Q: The target is a STAS/SEC14 domain-containing protein from Asticcacaulis: MLEIDIDPDRKLMTFRVLGEIDSARLTDLIIEGYQANRSAWTYRRIFDYRRATGLYDYGEVERLLAWWHGETAGMDICNKVAVITNEVLFEVRARVFDEAYTHGQIQTFDRTSKALEWLDSVAPAQSRP

The starting binder is an antibody Fv: VH: QVQLQESGPGLVKPSETLSLTCTVSGFSLSKYLMHWVRQAPGKGLEWLGVILSERPPLYNTPFTSRLTISVDTSKNQFSLKLSSVTAADTAVYYCAREPQWAVDHWGQGTLVTVSS VL: EIVLTQSPDFQSVTPKEKVTITCRASQSVGSSLHWYQQKPDQSPKLLIKHASRLASGIPSRFSGSGSGTDFTLTINSLEAEDAATYYCQQMYSLPFTFGQGTKLEIK

In silico complex, binder last:
């Protein structure tokens, strides 16, 4: 379901989603991954869905986002989040959640190299009201 | 101000291709998922497919071999083609807009009758 | 594919009464369940999105509740203009599917 890779040299945390998505389980696994790796919470983020099938439910993504905002409330944490996907539904969903994401920016890409270029750009992620 | 209007022939012969166009105004096609949904007379709603901009569409499984959905952003239009039609394809066809996982605007619908 | 079963199929109701319509999914759809109203010879209109969120411009007499497999649309004080067919729709997984509809008529 989920593979997690942490690269301290690049300050990058990657979540790779594999197989058919069970939305509630996927949210739980992502939260568990964050809880196990608190030192990486300031890192840039990749969520790679290219090897996943099905849809990630809107309400489960909302639950994940609410959890993150609650856990990081009052912290100076602001992340660029790259979503790697070939599916149109993930792109639209990323746009909606980027608007709600107050602790950084979310963008979609169709390949890792483009995601890394954006993650490495000089413009930092900005908090939003 | 958001408007969607379906247009196309009301009568199509069996085995031919049904072609419809949805003309939109008040928003950019590049920012919204656009759906086709149909309703056979006296029946419920059936989802046909969805497209974003000029990206590859997603189709309901029974239609994958017969259905083509496309967008022309320069004309503010998106289109449906359904090949090899039968009487079972007689329906009111709706175009619809989706911003946030719920369809928020529907066209008026256009009746297409498949008859010889 | 996820089957949505509505109940009742048809109901004749008196103005100002409370009306409850149910939608049951064959498997969990989380909160990705929407309600539409379709008046005779008209296109559908969004009433409730994400199980419980009232759509823009919809009167507060409409409300939705539920999650997972069991969902309810409620009209607290029915008005004559509410005579219509009501559909639930899931957008949790492809293909997106609708319930069979519930027709409300005014006595």
């Amino acid at each position: 379901m989920l593979e997690i890779d942490i690269d301290p040299d690049r300050k990058l945390m990657t979540f790779r989603v594999l197989g058919e998505i069970d939305s509630a389980r996927l949210t739980d696994l992502i939260i568990e991954g964050y809880q196990a790796n608190r030192s990486a919470w300031t890192y840039r983020r990749i969520f790679d869905y290219r090897r996943a099938t099905g849809l990630y439910d809107y309400g489960e993504v909302e639950r994940l986002l609410a959890w993150w905002h609650g856990e990081t409330a009052g912290m100076d944490i602001c992340n660029k989040v790259a979503v790697i996907t070939n599916e149109v539904l993930f792109e639209v969903r990323a746009r909606v959640f980027d608007e709600a994401y107050t602790h950084g920016q979310i963008q979609t890409f169709d390949r890792t190299s483009k995601a890394l270029e954006w993650l490495d750009s000089v413009a930092p992620a900005q908090s939003r009201p | 101000q958001v408007q969607l209007q379906e247009s196309g022939p009301g009568l199509v012969k069996p085995s031919e291709t049904l072609s419809l166009t949805c003309t939109v105004s008040g928003f950019s096609l590049s920012k919204y998922l656009m759906h086709w949904v149909r309703q056979a007379p006296g029946k419920g709603l059936e989802w046909l497919g969805v497209i974003l901009s000029e990206r590859p569409p997603l189709y309901n499984t029974p239609f994958t071999s017969r259905l083509t959905i496309s967008v022309d952003t320069s004309k503010n239009q998106f289109s449906l083609k359904l090949s090899s039609v039968t009487a079972a394809d007689t329906a009111v066809y709706y175009c619809a807009r989706e911003p946030q996982w719920a369809v928020d605007h529907w066209g008026q619908g256009t009746l297409v009758t498949v008859s010889s | 594919e996820i089957v949505l079963t509505q109940s009742p199929d048809f109901q004749s109701v008196t103005p100002k009464e409370k009306v409850t319509i149910t939608c049951r999914a064959s498997q969990s759809v989380g909160s990705s369940l929407h309600w539409y109203q379709q008046k005779p010879d008209q296109s559908p209109k969004l009433l409730i999105k994400h199980a419980s969120r009232l759509a823009s411009g919809i009167p507060s007499r409409f409300s939705g509740s539920g999650s997972g497999t069991d969902f309810t649309l409620t009209i607290n004080s029915l008005e004559a203009e509410d005579a219509a067919t009501y559909y639930c729709q899931q957008m949790y997984s492809l293909p997106f599917t609708f319930g069979q509809g519930t027709k409300l008529e005014i006595k």

Where do they meet?

A: The site spans the target's loop from Gly54 to Asp57, the helix after it, and a helical stretch from Val88 to Tyr101, mixing hydrophobic and charged side chains. All structures and binding effects here are computed predictions, not measurements. Binder residues carry HC or LC for heavy or light chain, numbered sequentially along each; unprefixed residues are the target's. Each step is compared with the parent sequence, the best design so far.

Q: LC Ser32 hydrogen-bonds to Asp57. Is LC S32K enhancing, neutral or detrimental for affinity?

A: Strongly detrimental, by prediction. The variant cannot be placed reliably, so its contacts are unknown. Lysine could complement the aspartate's charge, but may be too long for this spot.

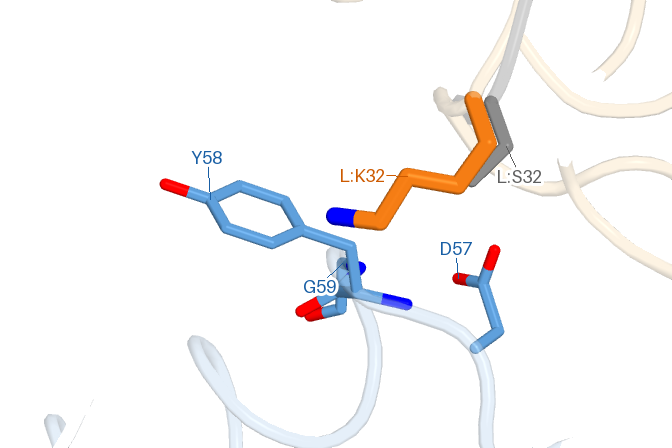
LC S32K is overlaid on the earlier pose, with the old side chain gray, the new one orange, and target Asp57, Tyr58 and Gly59 blue. In every panel, a dashed line is a polar contact in that particular model; the text goes by what most predictions agree on, which may be fewer bonds.

Q: LC His50 rests against Tyr58. Is the LC H50M version a better binder than the parent sequence?

A: No, it's predicted to be poorer. Methionine still reaches Tyr58, but HC Trp101 loses contact with Val96 and Phe97. A flexible chain may support this region less well than a flat ring.

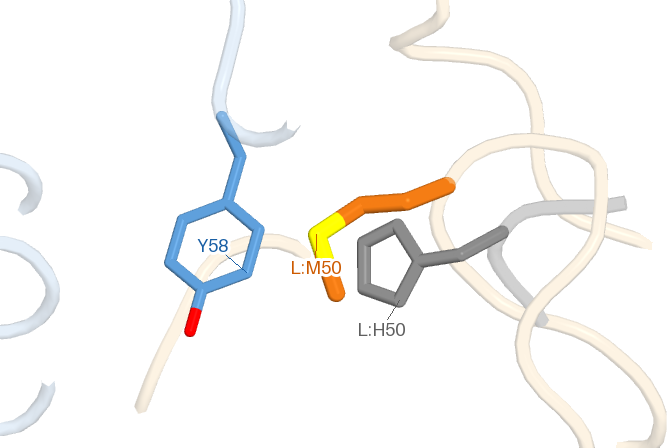
LC H50M is shown with target Tyr58.

Q: LC Leu94 lies against Leu89. What's the effect of LC L94F on binding?

A: Positive, as modelled, so this becomes the parent sequence. Phenylalanine keeps the Leu89 contact, while HC Leu58 loses it. Hydrogen bonds appear from HC Gln100 to Tyr58 and from HC Trp101 to the Arg93 backbone, suggesting that the binder settles differently.

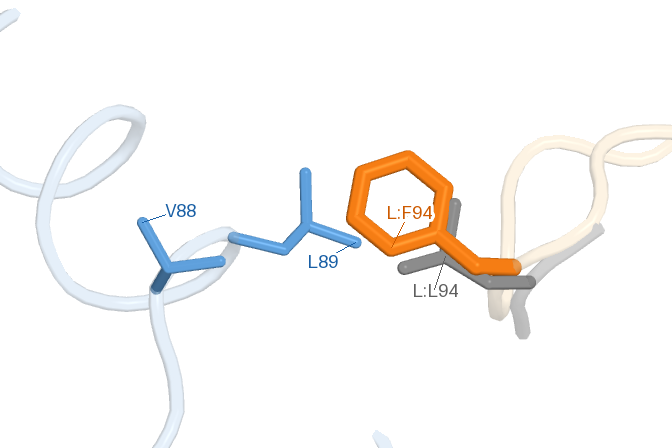
LC L94F is shown with target Val88 and Leu89, the old binder overlaid on the new pose.

Q: HC Glu54 has no consistent target contact. How would you classify HC E54D?

A: Enhancing for predicted affinity, and it is carried forward. Aspartate grazes Arg95, and HC Leu58 regains Leu89. The shorter side chain may hold its negative charge in a better place near the arginine.

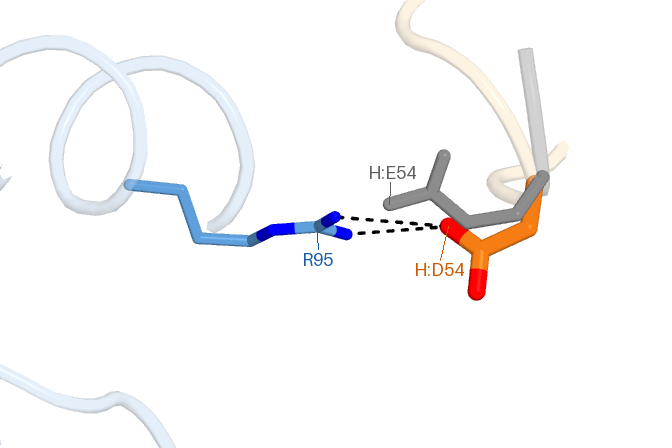
HC E54D is shown with target Arg95.

Q: HC Pro56 just brushes Val88. Does HC P56Y make a better binder?

A: No, they're predicted to be on par, and the parent sequence stays. Tyrosine finds no lasting partner, so its ring apparently adds nothing.

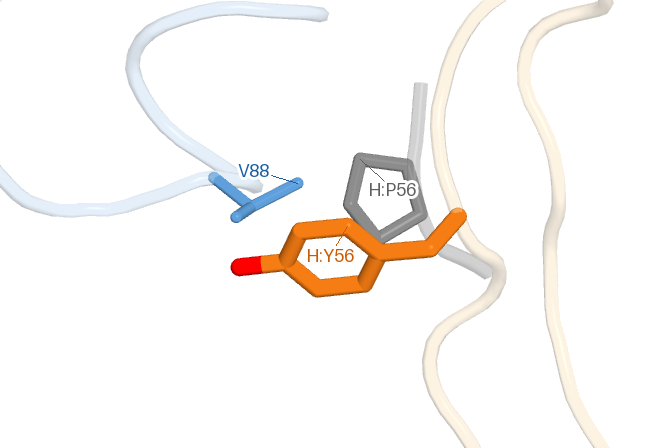
HC P56Y is shown with target Val88.

Q: LC Tyr92 sits against Gly54 and Leu55, while LC Phe94 now only skims Leu89. What's the effect of LC Y92F/F94L?

A: Positive for computed binding, making this the parent sequence. LC Phe92 contacts Leu55, and the restored LC Leu94 nestles against Leu89. Dropping the hydroxyl may suit the hydrophobic Leu55, but the mutations come together, so neither earns the credit alone.

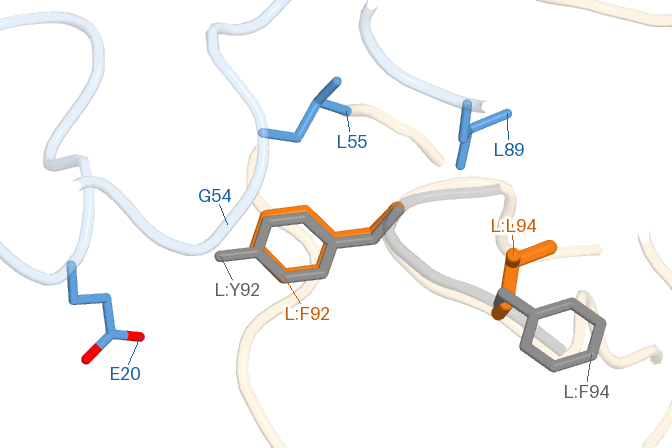
LC Y92F/F94L is shown with target Glu20, Gly54, Leu55 and Leu89.

Q: HC Pro99 makes no regular contact with the target. Is HC P99E enhancing, neutral or detrimental?

A: Detrimental, with a large predicted loss. Glutamate finds no partner either, and three contacts vanish: HC Lys31 with the target's Glu99, HC Leu33 with Val96, and HC Leu52 with Arg95. Proline restricts the backbone and probably holds the third heavy-chain binding loop in shape.

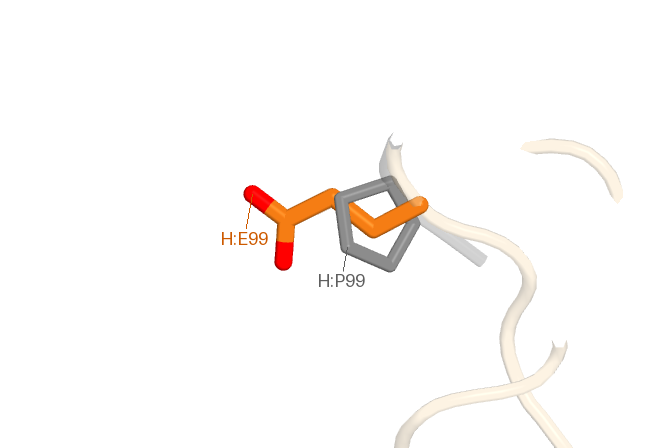
HC P99E is shown with no target residue near enough to draw.

Q: Back to LC His50, against Tyr58. Is LC H50V better than the parent sequence?

A: No, it's expected to bind far more poorly. Valine loses Tyr58, and HC Trp101 loses its hydrogen bond to the Arg93 backbone. As with methionine, the tryptophan is disturbed, which suggests that histidine helps position it.

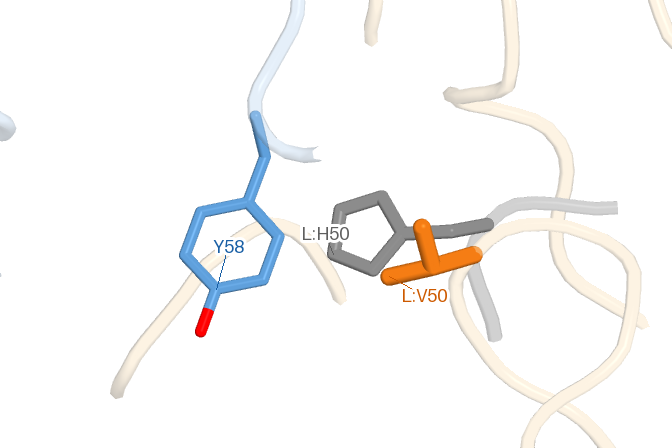
LC H50V is shown with target Tyr58.

Q: HC Leu58 touches Val88 and Leu89. HC Trp101 lies among Leu55, Tyr58, Val61, Arg93 and Phe97, with that backbone hydrogen bond. What does HC L58M/W101R do to binding?

A: The predicted effect is strongly negative, and no dependable pose emerges. Putting a charge into a largely hydrophobic pocket is a plausible cause, though the methionine's share can't be separated.

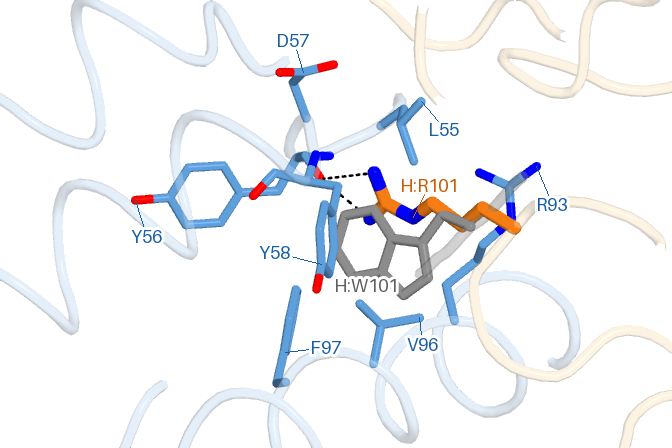
HC W101R is shown with target Leu55, Tyr56, Asp57, Tyr58, Arg93, Val96 and Phe97.

Q: In the current parent sequence, LC Ser32 lightly touches Leu55. How would you classify LC S32L?

A: Detrimental to modelled affinity. Leucine presses against Leu55 and LC Ser31 gains a hydrogen bond to Asp57, so the contacts don't explain the loss. Taken with lysine, it suggests a preference for a small residue.

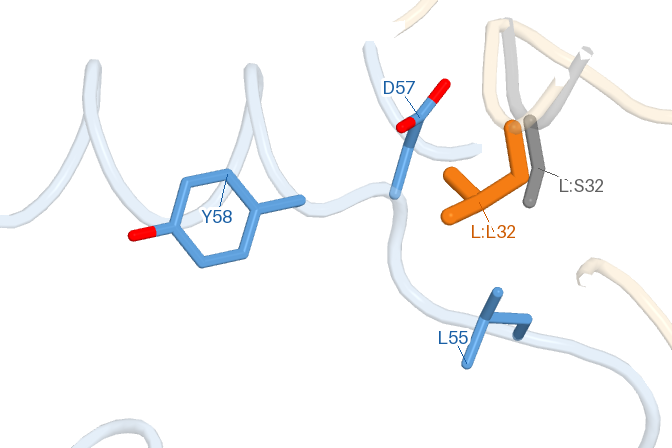
LC S32L is shown with target Leu55, Asp57 and Tyr58.

Q: HC Trp101 occupies the pocket formed by Leu55, Tyr58, Val61, Arg93 and Phe97. Does the single mutation HC W101D give a better binder than the parent sequence?

A: No, it's predicted to be a much poorer binder, with no trustworthy placement on the target. Here the loss traces to this position alone. A short, charged aspartate probably leaves much of the pocket empty, and it lacks tryptophan's ring NH for donating a hydrogen bond.

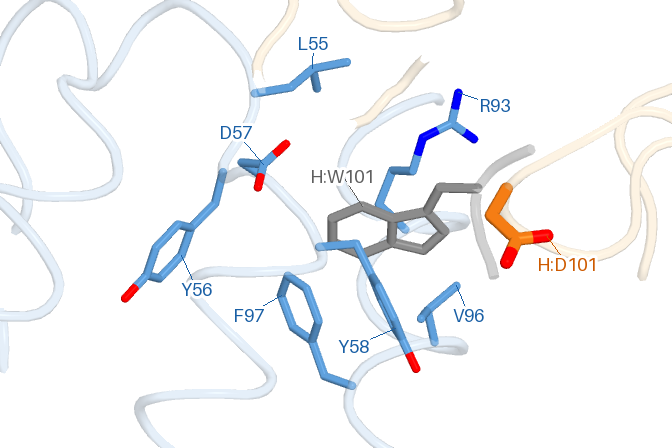
HC W101D is shown with target Leu55, Tyr56, Asp57, Tyr58, Arg93, Val96 and Phe97.

Q: HC Pro56 now rests on Val88, and LC Gly30 grazes Asp57. What's the effect of HC P56G/LC G30A on binding?

A: Negative, as computed. Neither new residue keeps a target contact, although LC Phe92 gains Gly54. Since tyrosine is tolerated in place of HC Pro56 in an earlier parent sequence, losing proline may not be the whole story. Glycine might loosen that loop, or alanine might strain the other.

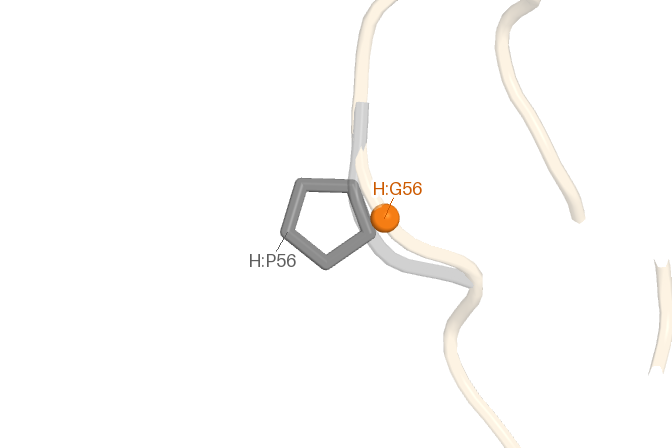
HC P56G is shown with the old binder overlaid on the new pose and no target residue near enough to draw.

Q: HC Leu29, in the first heavy-chain binding loop, has no lasting contact with the target. Is HC L29I enhancing, neutral or detrimental?

A: Neutral for predicted affinity, so the parent sequence stays. Isoleucine doesn't engage the target either. Exchanging hydrophobic side chains of the same size probably leaves the loop much as it is.

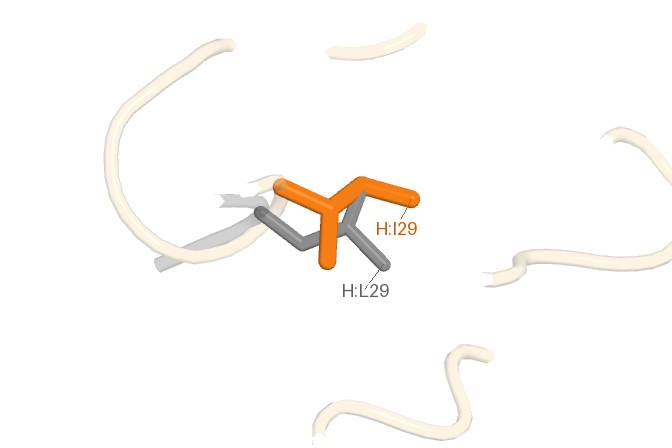
HC L29I is shown with no target residue near enough to draw.

Q: HC Arg55 lies along Glu91, Val92 and Arg95. It forms a salt bridge with Glu91, but also sits near the positive charge of Arg95. Is the HC R55A version a better binder?

A: No, they're expected to be on par, and the parent sequence keeps its arginine. Alanine only brushes Val92 and Arg95. Relief from the repulsion may offset the lost salt bridge and packing.

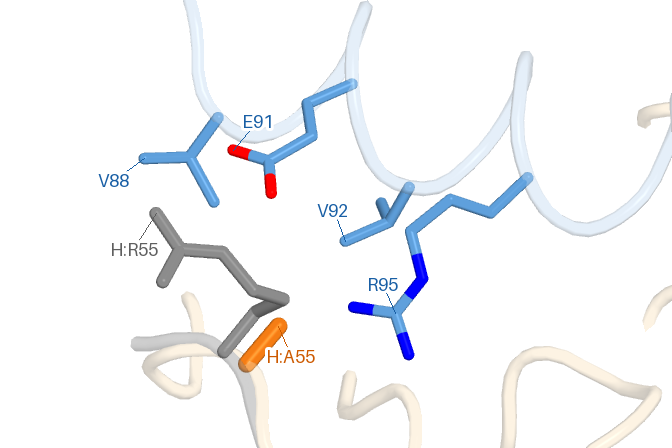
HC R55A is shown with target Val88, Glu91, Val92 and Arg95.

Q: Which design ranks highest overall?

A: The one carrying HC E54D/LC Y92F, with LC Leu94 as in the starting binder. It is predicted to bind far better than the start, and its interface is modelled with confidence. Its sequence is: VH: QVQLQESGPGLVKPSETLSLTCTVSGFSLSKYLMHWVRQAPGKGLEWLGVILSDRPPLYNTPFTSRLTISVDTSKNQFSLKLSSVTAADTAVYYCAREPQWAVDHWGQGTLVTVSS VL: EIVLTQSPDFQSVTPKEKVTITCRASQSVGSSLHWYQQKPDQSPKLLIKHASRLASGIPSRFSGSGSGTDFTLTINSLEAEDAATYYCQQMFSLPFTFGQGTKLEIK

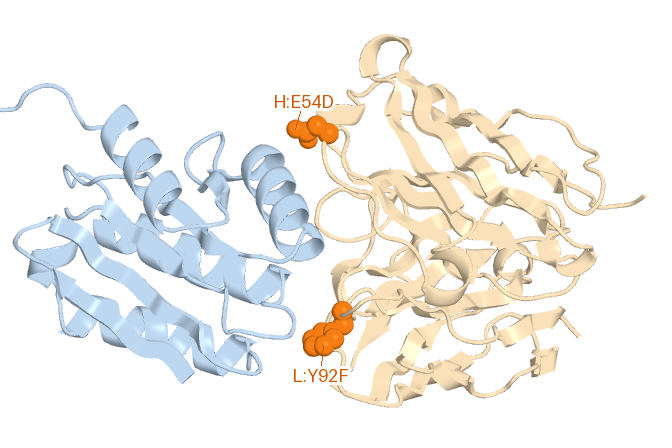
The whole complex is shown with the target pale blue, the binder pale orange, and the side chains from HC E54D/LC Y92F as orange spheres.

Q: What does this target want from a binder?

A: The predictions favor a hydrophobic center built around HC Trp101, which fills the pocket of Leu55, Tyr58, Val61, Arg93 and Phe97 and hydrogen-bonds to the Arg93 backbone. They also favor the ring of LC His50 against Tyr58, and HC Pro99, probably for loop shape. Nonpolar side chains cover the neighboring surface: LC Phe92 on Leu55; LC Leu94, LC Phe96 and HC Leu58 on Leu89; and HC Leu33 and HC Leu52 on Val92 and Val96.

Complementary charges complete the modelled interface, with salt bridges from HC Asp54 to Arg95, HC Glu98 to Arg93, and LC Arg53 to Glu62. Of these, only the first position is varied, and aspartate ranks above glutamate there. There is some latitude elsewhere, since HC L29I, HC R55A and HC P56Y each leave predicted binding about the same.

The predictions argue against a charged residue in place of HC Trp101, glutamate for HC Pro99, methionine or valine for LC His50, and a larger side chain such as lysine or leucine where the small LC Ser32 faces the target's loop.